The target is a bacterial endonuclease.

Target sequence: MENLKKIKYTELNSKQKENYNFHKVASSLADYGFNSLRLNDDWQGADFIAINGDDMMKIQLKGRFTVDKKYINKEIYIAFIENDVIKLYRHDDAVAELPDNIKNSSSWSEFGGYSWGKTPKIYNSIIKEL

Starting nanobody, numbered sequentially along the chain: EVQLVESGGGLVQAGGSLGLSCSASGLTSSINSMGWYRQAPGKQREFVARIILGDFTSYADTVKGRFTISRDNAKNTVYLQMNSLKPEDTAVYYCSSRVRSGTTYWGQGTLVTVSS

In silico complex, binder last:
């Protein structure tokens, strides 16, 4: 083990980043008693399900704070890592507070989605840090 | 072990409002979710509302827009505000708590009667 080196996240490709994020998020949820079941298809837009008894969250992994019309009314939670902090929010809560300038953007109106480079402070109250 | 005690049940006219509360005691640091279920006479217990990880609320379709679940983590207390009550909401309301191990604890229940 002495020769093992930690990788930089920026050196990972797209698939490697997804896998890395899954393991980090799933490990953190386990501290809260959730078991994570990875989905083999794009069932209902979720990457995995976090389960603790009857409590279940359908979770989509993203690289940053994101809203997307395809997740509206699907009971999807979004998990992402920002500044080494694992963050979790209910997608529809983010859409409910979507600023007018984003609602009117071509990204949202034409392409159905928007992602922020840095999470806006207006969303701090809906984000759970794990 | 976790113990749950409900309060606030009673008789209310249709269209009225009623607030329930549930206090948890015991090993409350292990609690990861709290919620409400209800059971009408002759029916199975059904989900009403829950808070997961202290922040993420969900509701049964039959109560969305009328009921609000909230919490006070300092007291380990969860509340259910019930507005626009209908006779169909008549039931015994049970507080529930789920801990890290997956075990579910239940309160004794509190009766809510909605008269027409």

All structures and binding outcomes described here are computed predictions, not measurements.

The first design has histidine in place of Thr57 in the binder's CDR2, where the backbone hydrogen-bonds to target Arg90. This variant is predicted to lower affinity. The bond to Arg90 survives, as a backbone bond can when the side chain changes, but the ring adds no contact, and binder Val99 loses its backbone hydrogen bond to target Asn52. Histidine may simply be bulk without a partner here. The starting sequence remains the current lead.

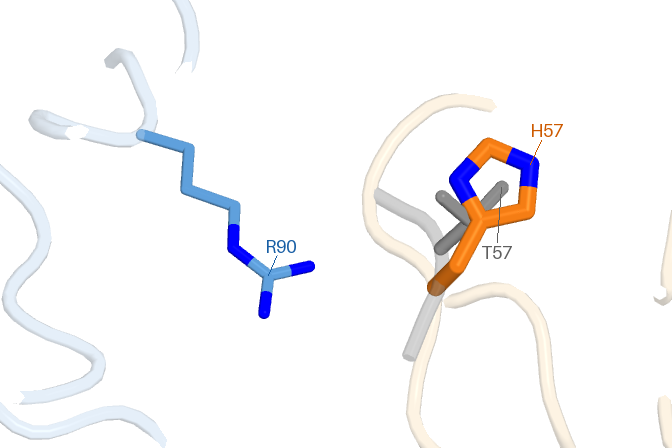
Histidine in place of binder Thr57 near target Arg90, with the old side chain gray, the new one orange and the target's residues blue. Throughout, dashed lines are the polar contacts of just the one model drawn; a bond that most other predictions lack is treated as absent in the text.

Next comes proline in place of binder Phe56, a CDR2 residue that rests against target Tyr77, Leu88, Tyr89 and Lys128. With proline, predicted binding comes out much weaker than for the current lead. No reliable bound structure emerges. Proline reaches less far than phenylalanine and constrains the backbone, so it probably leaves this largely hydrophobic patch unfilled and may distort the loop.

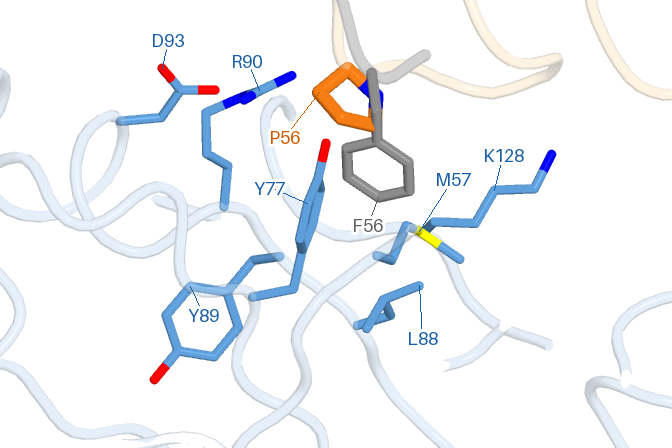
Proline in place of binder Phe56, overlaid on the earlier design's pose, with target residues including Tyr77, Leu88, Tyr89 and Lys128.

In CDR3, the next design has leucine in place of binder Ser101, which has no consistent contact with the target. Relative to the current lead, this leaves the modelled association essentially unaltered. Leucine finds no steady partner either. Elsewhere, binder Tyr37 and Arg100 gain contacts with target Asp54 and Asp31, respectively, while binder Arg98 and Val99 give up some of theirs. A hydrophobic side chain presumably earns little with nothing to lie against, and Ser101 stays.

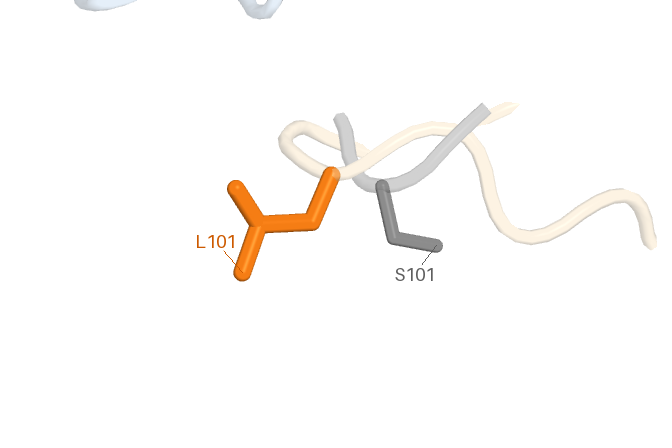
Leucine in place of binder Ser101, with no target residue near enough to be drawn.

Now consider tyrosine in place of binder Leu53. This CDR2 leucine packs against target Tyr32 and Phe34, and its backbone hydrogen-bonds to target Lys128. The variant is predicted to reduce affinity sharply. The complex cannot be modelled with confidence. Aromatic neighbors might seem to invite another ring, but tyrosine is longer, more rigid and polar at its tip, and it probably does not fit the space that leucine occupies.

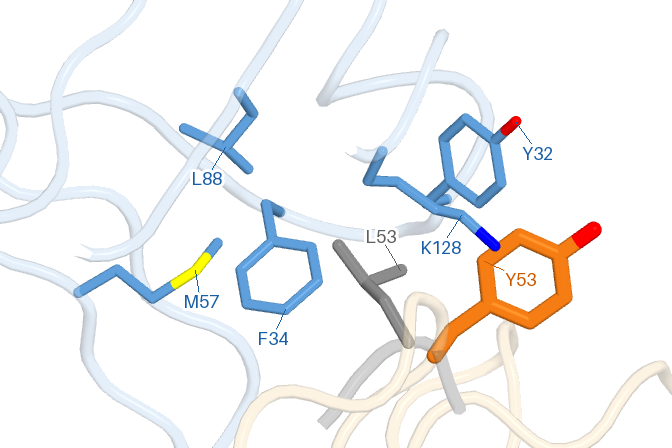
Tyrosine in place of binder Leu53, overlaid on the earlier design's pose, with target residues including Tyr32, Phe34 and Lys128.

Another design has tyrosine in place of binder Arg100, a CDR3 residue that lies against target Tyr32 and hydrogen-bonds to the backbone of target Asp31. With this substitution, computed binding comes out about equal to the current lead's. The new ring only brushes target Tyr32, Gly33 and Asn52, while binder Leu53 picks up packing on target Met57. Losing the arginine's contacts at so little cost suggests that they contribute little. The substitution is not kept.

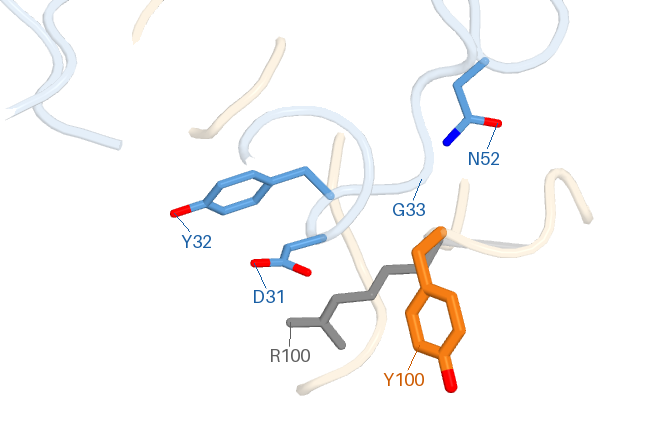
Tyrosine in place of binder Arg100, beside target Asp31, Tyr32, Gly33 and Asn52.

The following design has leucine in place of binder Arg100, again replacing the side chain that touches target Asp31 and Tyr32. Leucine makes little difference to the predicted association relative to the current lead. It preserves the packing on Tyr32 but cannot make the hydrogen bond to Asp31. Neither that bond nor the positive charge appears necessary, though with nothing gained, arginine stays.

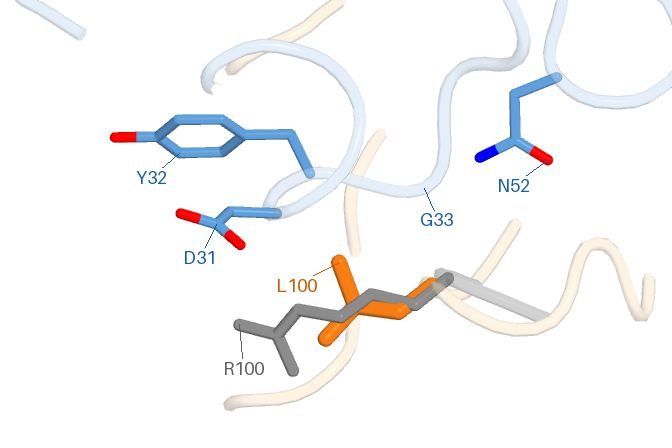
Leucine in place of binder Arg100, beside target Asp31, Tyr32, Gly33 and Asn52.

Back in CDR2, we take leucine in place of binder Phe56, whose ring contacts target Tyr77, Leu88, Tyr89 and Lys128. This variant is predicted to enhance affinity, and it becomes the current lead. Leucine covers the same residues, and its neighbors shift: binder Thr57 now hydrogen-bonds to target Asp93 and, through its backbone, to target Tyr77, while binder Leu53 packs on target Lys128. The losses include the salt bridge from binder Asp55 to Lys128, the packing of binder Asn32 on target Tyr32, and the bond from binder Val99 to target Asn52. A smaller, more flexible hydrophobic side chain may let the loop settle closer while still filling the patch, without the backbone constraint of proline.

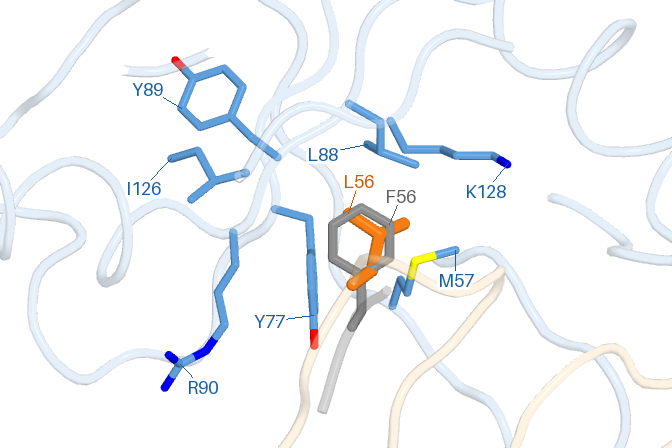
Leucine in place of binder Phe56, among target residues including Tyr77, Leu88, Tyr89 and Lys128.

Building on Leu56, the next design has asparagine in place of binder Gly102, a CDR3 residue that only grazes target Asn52. With asparagine, predicted binding comes out far weaker than for the current lead. There is no trustworthy pose to inspect, and so faint a contact does not explain the loss. Glycine fits tight spaces and adopts backbone angles that other residues resist, and either property could matter here.

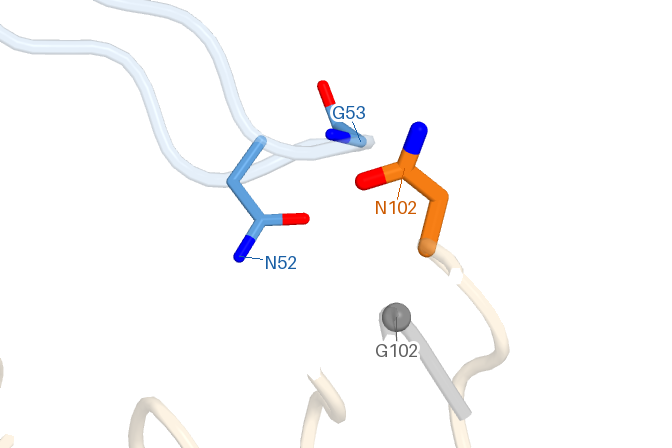
Asparagine in place of binder Gly102, near target Asn52 and Gly53.

Next is histidine in place of binder Arg98. In the current lead, this CDR3 arginine packs along target Asn52, Gly53 and Asp54 and forms salt bridges with target Asp54 and Asp55. The substitution weakens the modelled association relative to that lead. Histidine hydrogen-bonds to the backbone of Asn52 and packs on Asn52, Gly53 and Asp55, but the salt bridges are gone, and binder Ile52 loses its packing on target Asp55. A likely reading is that the mostly neutral ring still takes up room beside this acidic loop without offering a complementary charge.

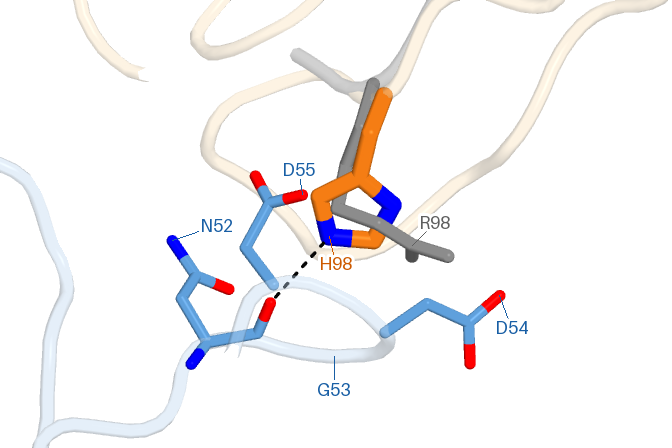
Histidine in place of binder Arg98, beside target Asn52, Gly53, Asp54 and Asp55.

The next design has alanine in place of binder Gly102, the glycine at the fringe of target Asn52. This variant is predicted to lower affinity severely. No dependable complex is obtained. Since a single methyl group is about as disruptive as asparagine, the likely problem is having a side chain at all, whether for lack of room or because the loop needs glycine's flexibility.

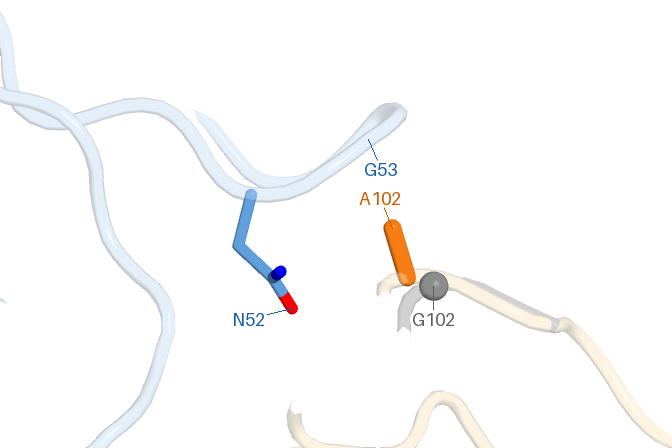
Alanine in place of binder Gly102, near target Asn52 and Gly53.

Now take arginine in place of binder Thr57, which in the current lead hydrogen-bonds to target Asp93 and makes a backbone bond to target Tyr77. With arginine, computed binding comes out stronger, and this design becomes the current lead. Arg57 forms a salt bridge with Asp93, and its backbone bonds to both Tyr77 and target Arg90. A long, positively charged side chain plausibly suits the aspartate better than threonine or histidine does. Meanwhile, binder Arg98 gives up its salt bridges to target Asp54 and Asp55 and hydrogen-bonds to target Asn52 instead, so those bridges are apparently dispensable in this setting.

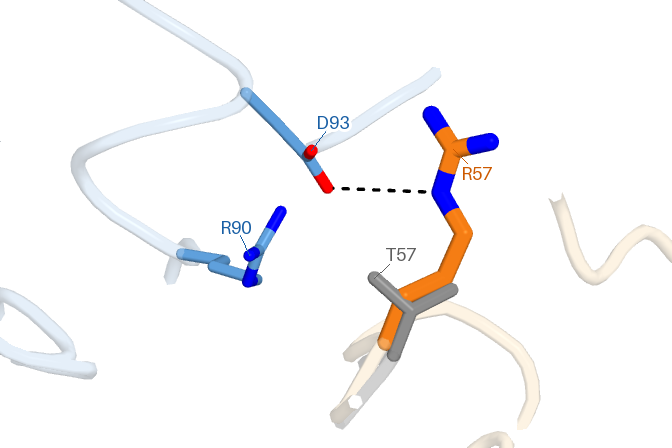
Arginine in place of binder Thr57, with target Arg90 and Asp93.

With Leu56 and Arg57 retained, we turn to CDR1 and tyrosine in place of binder Asn32, which hydrogen-bonds to the backbone of the target's Tyr32. Relative to the current lead, this greatly weakens the predicted association. The binder has no well-defined position on the target. Asparagine's short amide suits a close approach to a backbone, whereas a large ring would probably forfeit that bond and crowd the surface.

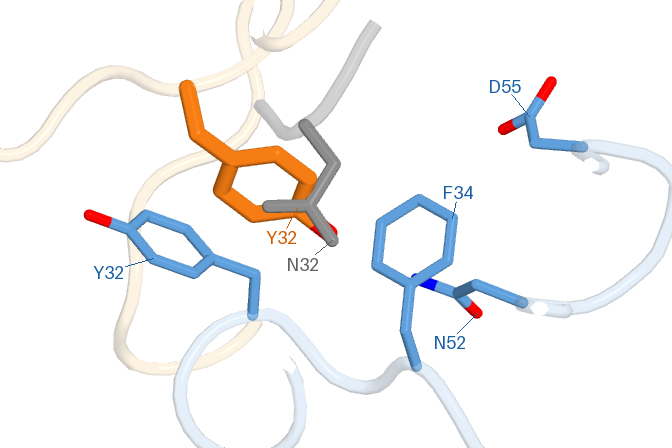
Tyrosine in place of binder Asn32, near target Tyr32, Phe34, Asn52 and Asp55.

Another design has serine in place of binder Arg100, which by now only packs against target Tyr32. The variant is predicted to leave affinity about the same. Serine makes no lasting contact with the target, so even that packing seems expendable. Side chains as different as arginine, tyrosine, leucine and serine all appear acceptable here, and the current lead keeps its arginine.

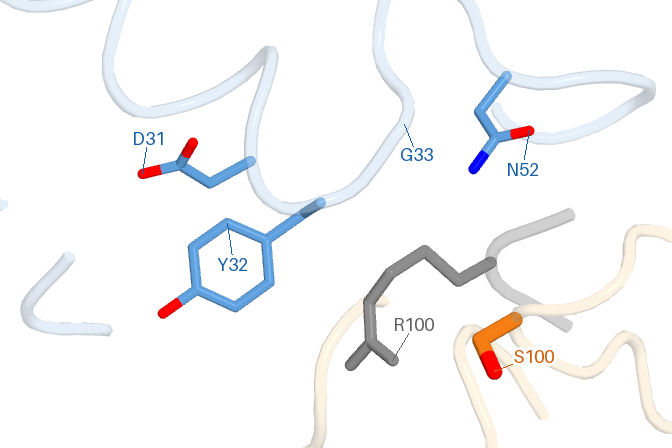
Serine in place of binder Arg100, near target Asp31, Tyr32, Gly33 and Asn52.

Next comes isoleucine in place of binder Arg57, which pairs with target Asp93 while its backbone bonds to target Tyr77 and Arg90. With isoleucine, modelled binding comes out much weaker than for the current lead. No convincing bound arrangement is found. Threonine also branches next to the backbone and is tolerated, so the likelier cause is that isoleucine offers the charged Asp93 neither a salt bridge nor a hydrogen bond.

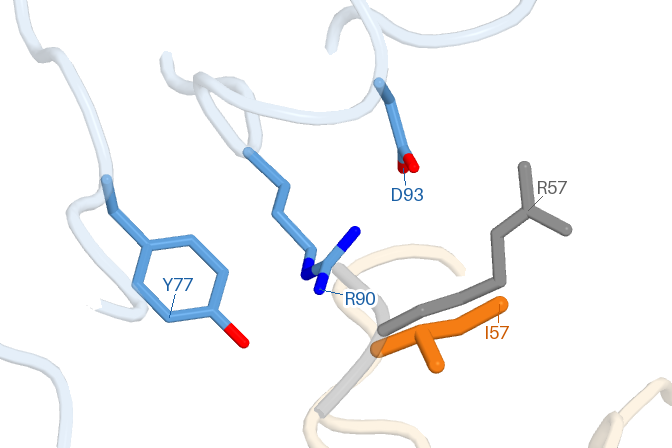
Isoleucine in place of binder Arg57, overlaid with target Tyr77, Arg90 and Asp93.

Consider serine in place of binder Arg98, which in the current lead hydrogen-bonds to target Asn52 and packs on Asn52 and Gly53. Relative to that lead, serine strengthens the predicted association, and it is kept. It makes only glancing contact with target Asp54 and Asp55, but the rest of CDR3 engages: the backbones of binder Arg100 and Gly102 hydrogen-bond to target Asn52, and binder Thr104 bonds to target Asp54. In exchange, binder Tyr37 loses a hydrogen bond to Asp54, binder Arg50 its packing on Asp54, and binder Ile52 its packing on target Phe34. A small side chain may let CDR3 move closer in a way that histidine does not. The backgrounds differ, however: histidine replaces an arginine that forms salt bridges, and serine one that has already lost them.

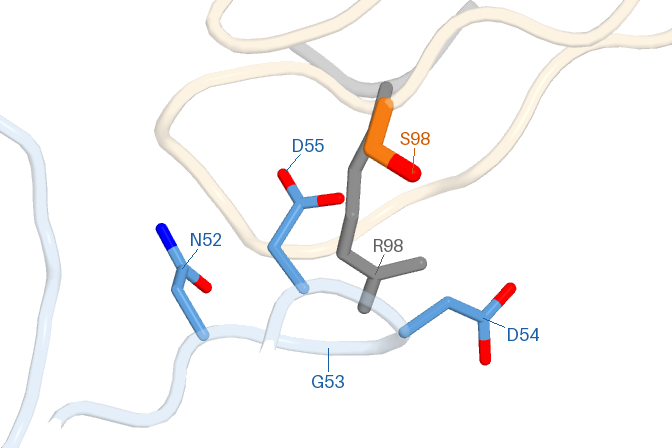
Serine in place of binder Arg98, beside target Asn52, Gly53, Asp54 and Asp55.

The best design overall carries Leu56, Arg57 and Ser98. It has a confidently modelled interface and is predicted to bind far better than the starting nanobody.

Final sequence: EVQLVESGGGLVQAGGSLGLSCSASGLTSSINSMGWYRQAPGKQREFVARIILGDLRSYADTVKGRFTISRDNAKNTVYLQMNSLKPEDTAVYYCSSSVRSGTTYWGQGTLVTVSS

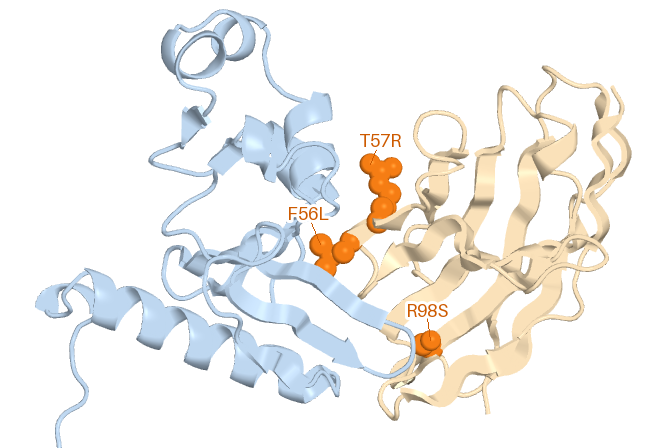
The whole final complex, with the target pale blue, the binder pale orange and the side chains that differ from the start as orange spheres.

The predictions favor a binder that anchors itself through CDR2. They prefer medium-sized aliphatic side chains at binder position 53, against target Tyr32 and Phe34, and at position 56, against target Tyr77, Leu88, Tyr89 and Lys128. At position 57 they favor a partner for target Asp93, with arginine the best of those tried. Binder Ser33, Arg50 and Ile52 contact target Asp55 in both the starting and final models, although no substitution tests their importance.

Around this core, the predictions favor the compact, polar Asn32 in the binder's CDR1. In CDR3 they favor glycine at 102 and, alongside Leu56 and Arg57, a small serine at 98, with the loop hydrogen-bonding to target Asn52 and Asp54. Binder positions 100 and 101 tolerate the changes tried but gain nothing from them. The choices to avoid, on these predictions, are bulky rings at binder positions 32 and 53, proline at 56, histidine or isoleucine at 57, histidine at 98, and even a small side chain at 102.